Designing a small binder for an MSP domain-containing protein

A protein surface made of beta strands poses an awkward chemical problem. On this one, from an MSP domain-containing protein of a Desulfobacteraceae bacterium, aromatic and aliphatic side chains lie among arginines and lysines. A binder has to cover the greasy parts while leaving the charges either paired or in water.

The structures and binding effects described here are all model predictions, and none comes from an experiment.

The target sequence: MNPKVARLIGQAGDTIETDITITPPAINKFDITSVEAKDGAHIRFKMGEKVKSDPQRFILHISNLKPDPGRYFDKITLTTTSTLSPEISIRVFGIIREK

The starting binder, 67 residues in three helices: MEEDFDYELFSKMDETDEEFLRFLEERIERYEREARRAPSEELLDFLMFLRFIREAVRQIIEERERQ

Here is the predicted structure of the unmutated complex.
Amino acid sequence: MNPKVARLIGQAGDTIETDITITPPAINKFDITSVEAKDGAHIRFKMGEKVKSDPQRFILHISNLKPDPGRYFDKITLTTTSTLSPEISIRVFGIIREK
Amino acid sequence: MEEDFDYELFSKMDETDEEFLRFLEERIERYEREARRAPSEELLDFLMFLRFIREAVRQIIEERERQ
Repeated sequence: MNPKVARLIGQAGDTIETDITITPPAINKFDITSVEAKDGAHIRFKMGEKVKSDPQRFILHISNLKPDPGRYFDKITLTTTSTLSPEISIRVFGIIREK
Repeated sequence: MEEDFDYELFSKMDETDEEFLRFLEERIERYEREARRAPSEELLDFLMFLRFIREAVRQIIEERERQ
């Protein structure tokens, strides 16, 4: 099983971003109805615009907001319309270094 | 219970990379022993997360020592 982990590693003052792709299986398509962070203090996140395609997929964009060196972790919970996968969790860690 | 895992990790966020790595390795070893005794989906998932962090910290230290 592949864990869903977002890593935000870089230097303070740099743009530090990562993308997480969520691909519903063809036999259990679903939509995402909410996206929330457990802490939210050091990250910005946004669902990307959907491109009409088959199979449908979602891209979650995650950006670091911590301006100074340090480490943090968070957890993003996606609520879905799936009865089989009603919640998807993405663990996040950030390691922001001095220049 | 989940709060206990998170709380201890948070308490080490201001340490040096080397101190943080030692903390991660100790916690991973402790959780690996617990997983052998009483595995759970939550524990195994958290172990995988800690291993990802450990590898990232190891790479940061190694890169710095190469310079």

Each step applies a group of mutations to the running best, which at first is this starting design.

Step 1 makes D6M, E15D, F49L and F52W. The binder's D6 pairs with target K38 and touches F73, and its E15 forms a backbone hydrogen bond with target R71. On the third helix, F49 lies against the target's V5, F73, R91, V92 and F93, while F52 touches V5. By the model's reckoning, the variant is a far weaker binder than the running best, and it is dropped. It cannot be placed reliably on the target, so there are no new contacts to read. Shrinking the widely connected F49 is one plausible cause.

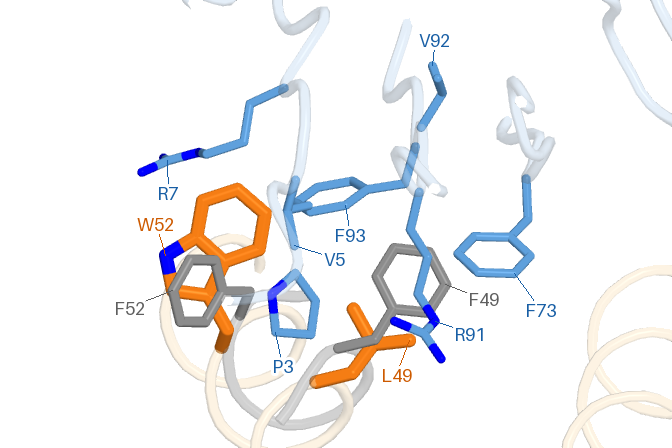
F49L and F52W near target V5, F73, R91 and F93, with old side chains in gray, new ones in orange and target residues in blue. The close-ups each come from a single predicted structure, whose polar contacts are dashed; the text goes by what most predictions agree on, which may be fewer bonds.

Step 2 tries F10L, F20L, D45I and Q59I. The binder's F10 rests on target F73, F20 lies along target R71, D45 forms a salt bridge with target R91, and Q59 grazes target R7. The model suggests that these mutations leave affinity much lower than before, so they are discarded. The binding position is again uncertain. Two aromatic rings and a charge pair go at once, and the blame cannot be divided.

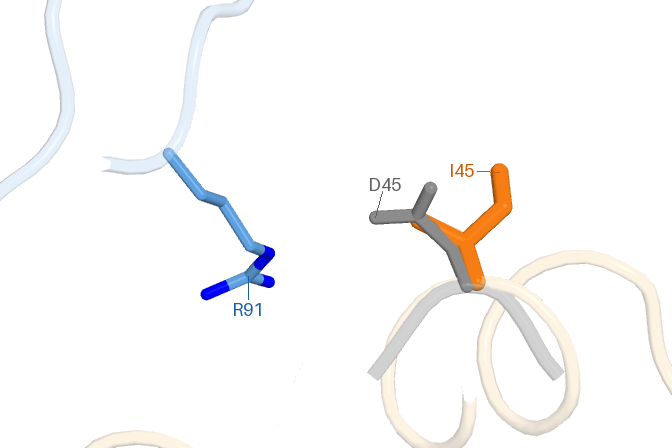
D45I beside target R91, with the variant laid onto the earlier design's pose.

Step 3 pairs T16D with I60A. The binder's loop residue T16 only brushes target R71, while I60 sits against the target's I95 and R97. According to the prediction, the variant binds far worse than the running best, which stays in place. D16 brushes R71 just as threonine did, but A60 loses I95 and scarcely reaches R97. The binder's D6 also loses its salt bridge to target K38. Alanine is probably too short to cover this end of the site.

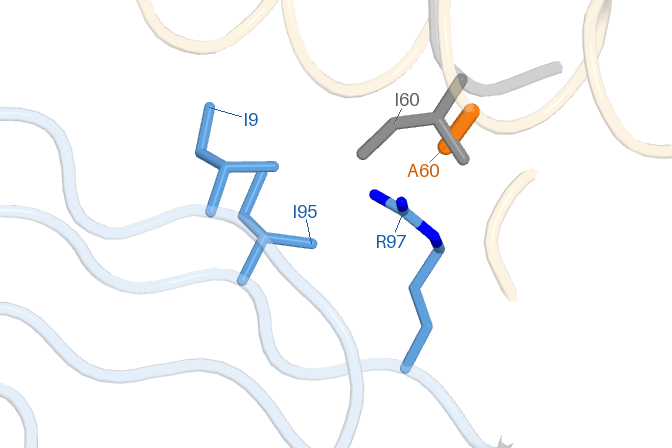
I60A with target I9, I95 and R97.

Step 4 combines D45S and F49K, replacing the acid paired with target R91 and the ring that spans the target's V5, F73 and R91 to F93. Bearing these substitutions, the binder is predicted to bind much less strongly, and neither is kept. No trustworthy complex emerges. Lysine would bring a positive charge onto a largely nonpolar patch beside R91 just as the neighboring acid disappears, which is likely to be costly.

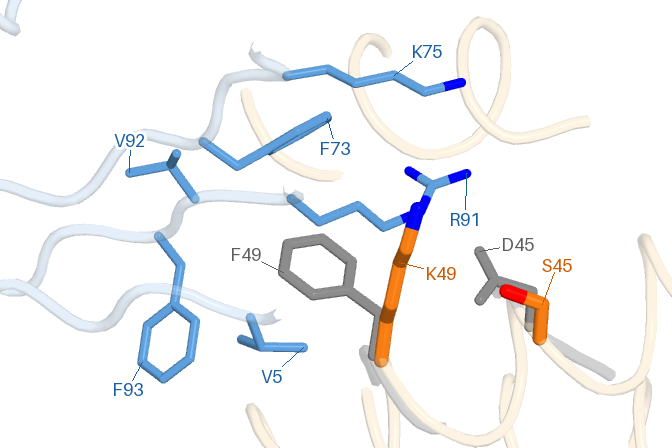
F49K and D45S near target F73, R91 and F93, with the variant laid onto the earlier design's pose.

Step 5 makes D6E, K12E and F49W. The binder's D6 meets target K38 and F73, K12 skims target R71, and F49 covers the central patch. In this model, the changes appear to leave the binder far worse at binding, so they are set aside. E6 pairs with target K38 and R91 but leaves F73, and E12 still only skims R71. W49 keeps target V5, F73 and R91 but loses V92 and F93, while the binder's M13 slips off target Y72. Tryptophan may be the wrong shape to settle where phenylalanine does.

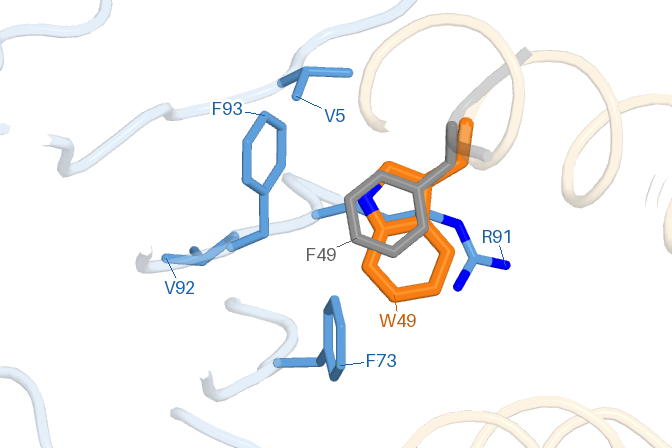
F49W among target V5, F73, R91, V92 and F93.

Step 6 brings E15F and F46L. The binder's E15 has its backbone hydrogen bond with target R71, and F46 leans on target R91. With these two, computed binding comes out stronger than for the running best, and both are carried forward. F15 keeps the backbone bond, while L46 has no lasting contact with the target. Elsewhere the binder's Y7 reaches target F73, S11 bonds to the backbone of target R71, and M48 meets target V5. Meanwhile the binder's D6 releases K38, L9 leaves F73, and M13 loses its backbone bond to R71. The mutated residues' own contacts do not explain the gain, which may come from this resettling.

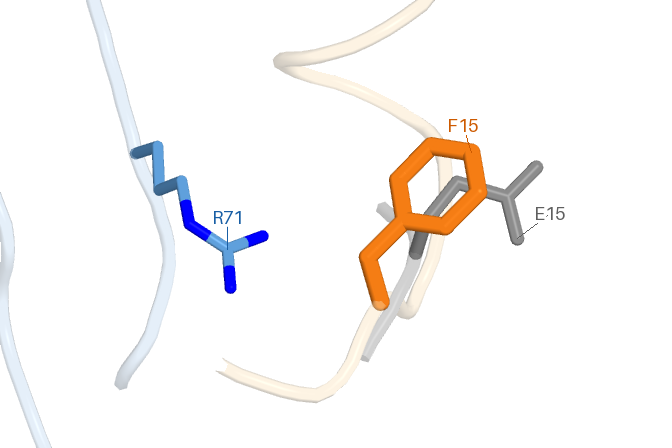
E15F next to target R71.

Step 7 tries F5R, D6E, Y7K and F15E. The binder's F5 and D6 are now clear of the target, Y7 rests on target F73, and F15 bonds to target R71 through the backbone. By the model's reckoning, this variant is a weaker binder than the running best, and it is dropped. E6 pairs with target K38 and R91, but R5 and K7 find no partner. E15 keeps the backbone bond, the binder's K12 and M13 bond to R71 as S11 lets go, and L9 returns to F73. The added polar contacts may not repay the loss of three aromatic side chains.

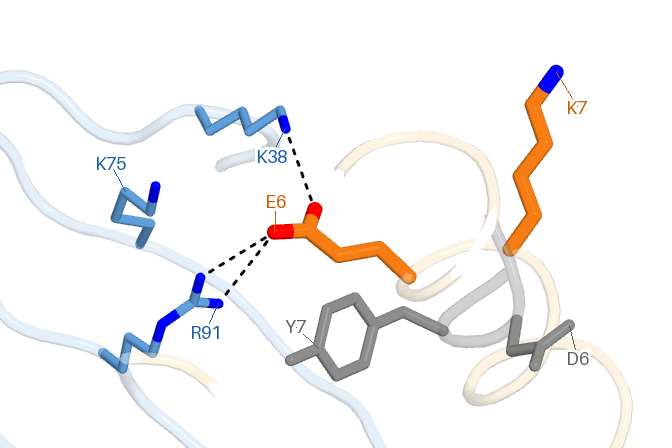
D6E and Y7K near target K38, K75 and R91, with the old binder laid onto the new pose.

Step 8 makes F49L and Q59T. The binder's F49 still spans the central patch, and Q59 now forms a hydrogen bond with target R7. The model suggests that the pair leaves affinity far lower than before, so the running best stands. The binder adopts a different pose, in which L49 touches only target V5 and T59 holds nothing. Leucine is hydrophobic too, so the likely lesson is that this spot needs phenylalanine's flat shape and reach, though the lost hydrogen bond may contribute.

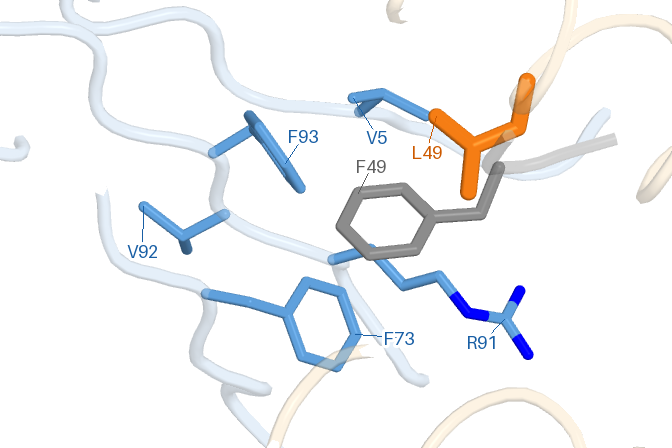
F49L with target V5, F73, R91, V92 and F93.

Step 9 changes the third helix with D45E, F52I and I53A. The binder's D45 pairs with target R91, F52 covers target P3 and V5, and I53 touches target F73 and F93. According to the prediction, the variant binds worse than the running best, and it is not kept. The pose shifts, with E45 turning to target K4, I52 meeting V5, R7 and F93, and A53 retaining only F93. The binder's S11 and M48 also lose their holds on target R71 and V5. Trimming two adjacent hydrophobic residues may let the helix slide.

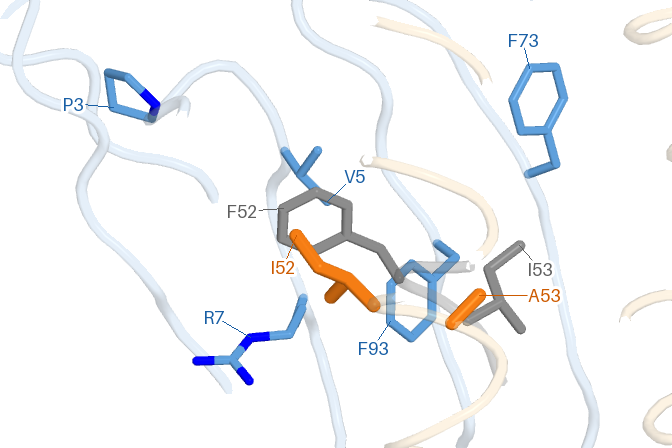
F52I and I53A near target P3, V5, R7, F73 and F93.

Step 10 tests F15A and R64E. The binder's F15 has only its backbone bond to target R71, and R64 makes no regular contact. Bearing these substitutions, the binder is expected to bind with about unchanged strength, so the running best remains. A15 keeps the backbone bond and E64 gains a salt bridge with target R97, while the binder's S11 loses its bond to R71. The ring at position 15 seems dispensable, unless the new salt bridge masks its loss.

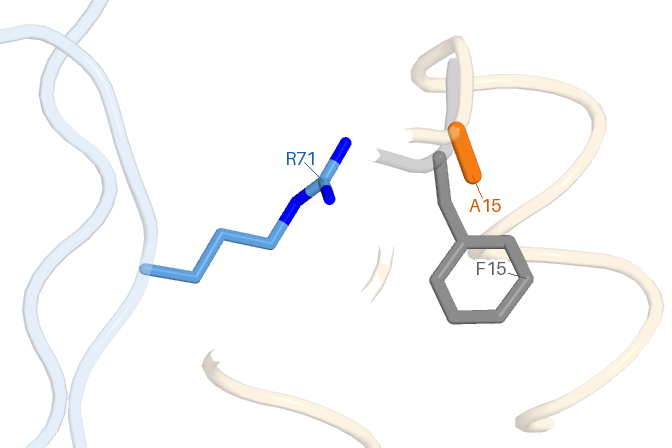
F15A beside target R71.

Step 11 combines F52I and I60D. The binder's F52 lies over target P3 and V5, and I60 now nestles against target I9 and I95. In this model, the pair appears to leave the binder much worse at binding, and it is discarded. I52 touches target V5 and R7, and D60 abandons the isoleucines for a salt bridge with target R97. As the pose shifts, the binder's E2 and D6 pair with target K75 and D6 meets F73, but Y7, S11 and D45 lose their partners. Charge pairs seem a poor substitute for nonpolar cover at position 60.

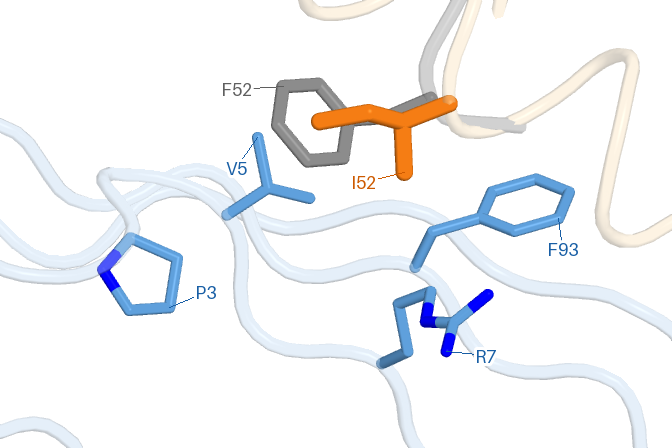
F52I with target P3, V5, R7 and F93.

Step 12 makes F10R, T16S and I53M. The binder's F10 rests on target F73, T16 brushes target R71, and I53 touches target F73 and F93. With these mutations, predicted binding comes out stronger than for the running best, and all three are carried forward. R10 stays against F73 and adds a salt bridge to target D39, S16 still brushes R71, and M53 keeps F93. The binder's E2 and D6 pair with target K38, and E2 with K75 too, while Y7, S11 and F52 give up contacts with F73, R71 and P3 respectively. Arginine can lie along a ring while offering a charged tip, which may help, but no mutation is tested alone.

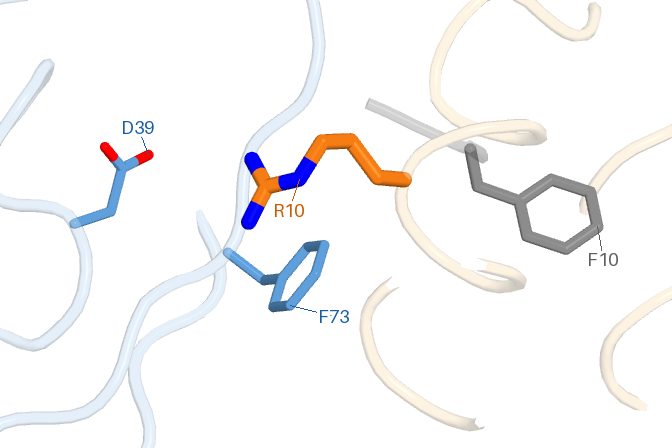
F10R near target D39 and F73, with the old binder laid onto the new pose.

Step 13 tries K12A, M48Y, F52A and E55D. The binder's K12 skims target R71, M48 touches target V5, F52 now lies against target V5, R7 and F93, and E55 is free of the target. By the model's reckoning, the variant is a stronger binder, and it becomes the running best. Y48 covers both target P3 and V5, A52 only grazes V5 and F93, and positions 12 and 55 engage no more than before. The binder's S16 gains a backbone bond to R71, while F20 and V57 leave F93 and D45 releases target R91. Perhaps moving the aromatic bulk one helical turn fits the start of the target chain better.

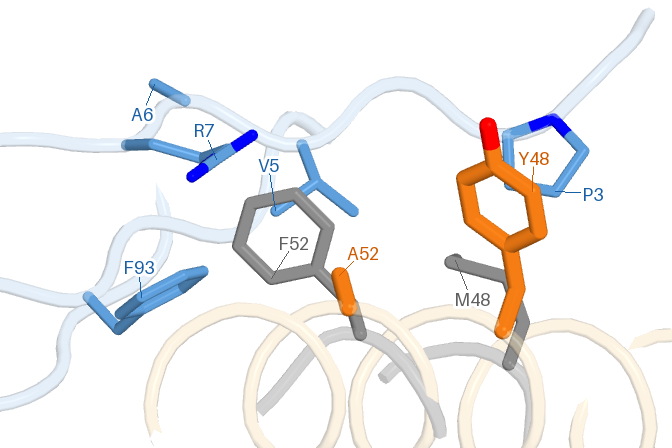
F52A and M48Y near target P3, V5, R7 and F93.

Step 14 makes F5Y, L9Y, A56F and I60Q. The binder's F5 just reaches target R91, L9 touches target F73, A56 sits on target F93, and I60 meets target I95 and R97. The model suggests that the set leaves affinity far lower than before, so it is dropped. The tyrosines keep the old contacts, F56 moves to target I9 and I95, and Q60 only grazes R97. The binder's F20 and M53 gain F73 and its E42 pairs with R91, but E2 loses its salt bridges. Losing the isoleucine is again a likely cost, and a ring at 56 may crowd the interface.

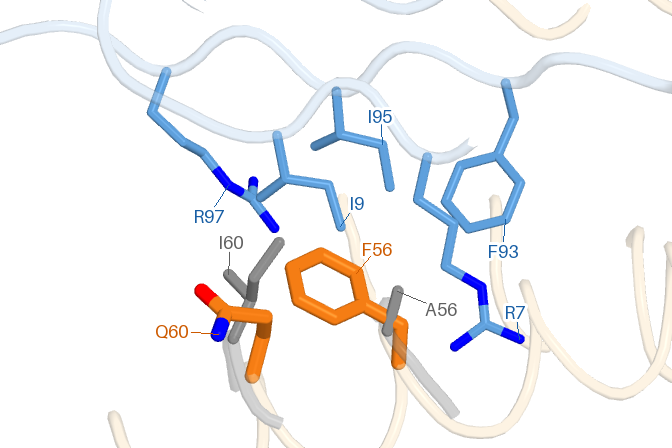
A56F and I60Q near target I9, F93, I95 and R97.

Step 15 pairs F15D with D17E. The binder's F15 bonds to target R71 through the backbone, and D17 forms a salt bridge with the same arginine. According to the prediction, the variant binds about as well as the running best, which is retained. D15 preserves the backbone bond, E17 hardly meets R71, and the binder's S16 loses its own bond there. This loop appears forgiving, perhaps because a backbone bond can survive many side-chain changes.

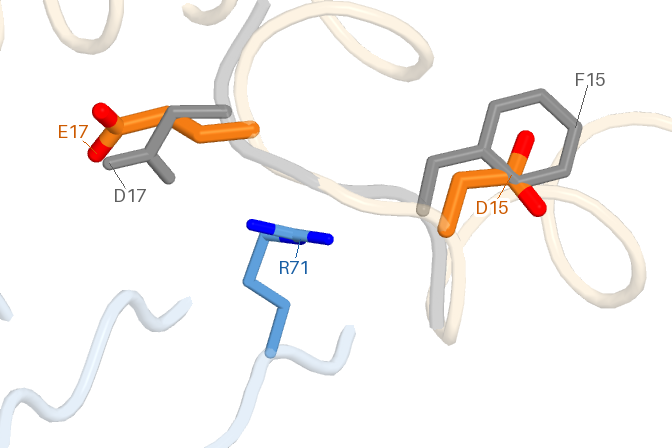
F15D and D17E beside target R71.

Step 16 tries F5L, R10Q, A12R and Y48E. The binder's F5 and A12 lightly touch target R91 and R71 respectively, R10 lies along target F73, and Y48 covers target P3 and V5. Bearing these substitutions, the binder is predicted to bind less strongly, and they are not kept. L5 loses contact, R12 only skims R71, Q10 scarcely reaches F73, and E48 keeps V5 without P3. The binder's F20 and M53 gain F73, but D6 leaves it, E2 releases target K38, and M13 loses its backbone bond to R71. Thinner cover at positions 10 and 48 is a reasonable explanation.

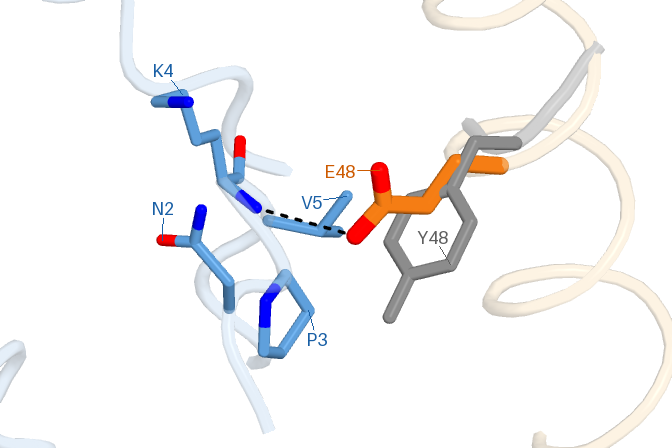
Y48E near target N2, P3, K4 and V5.

The overall best is the design from step 13, carrying F10R, K12A, E15F, T16S, F46L, M48Y, F52A, I53M and E55D. It is predicted to bind far better than the start, with a confidently modelled interface.

Its sequence: MEEDFDYELRSAMDFSDEEFLRFLEERIERYEREARRAPSEELLDLLYFLRAMRDAVRQIIEERERQ

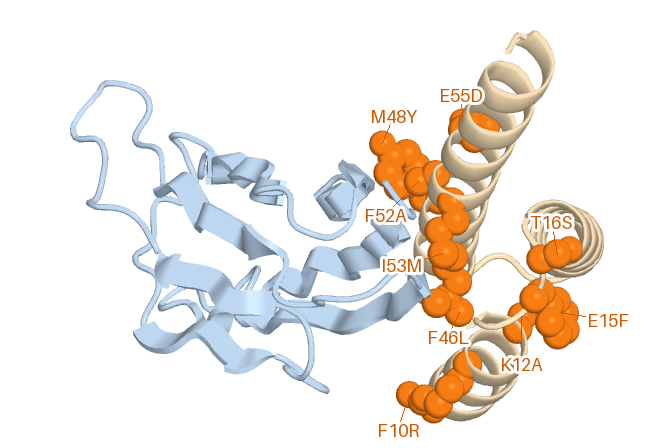
The whole final complex, with the target in pale blue, the binder in pale orange and side chains that differ from the start as orange spheres.

The predictions favor a binder whose third helix lays nonpolar side chains across the target's strands. Above all they favor phenylalanine at binder position 49, over target V5, F73 and R91 to F93, and isoleucine at 60, against target I95 and R97. Every variant with leucine, lysine or tryptophan at 49, or alanine, aspartate or glutamine at 60, fares far worse, although each carries other mutations too. Around these anchors, the favored arrangement has tyrosine at 48 over target P3 and V5, alanine at 52, and methionine at 53 and alanine at 56 against target F93.

On the other side, the predictions favor surrounding target F73 with side chains that offer nonpolar surface, here the binder's L9, R10 and M13. The binder's acidic E2 and D6 meet the positive rim of target K38, K75 and R91. Target R71 is held by backbone bonds from binder positions 13, 15 and 16, helped by D17 and F20, and position 15 tolerates quite different side chains. The changes to avoid are reshaping either anchor and giving up nonpolar cover for an extra salt bridge.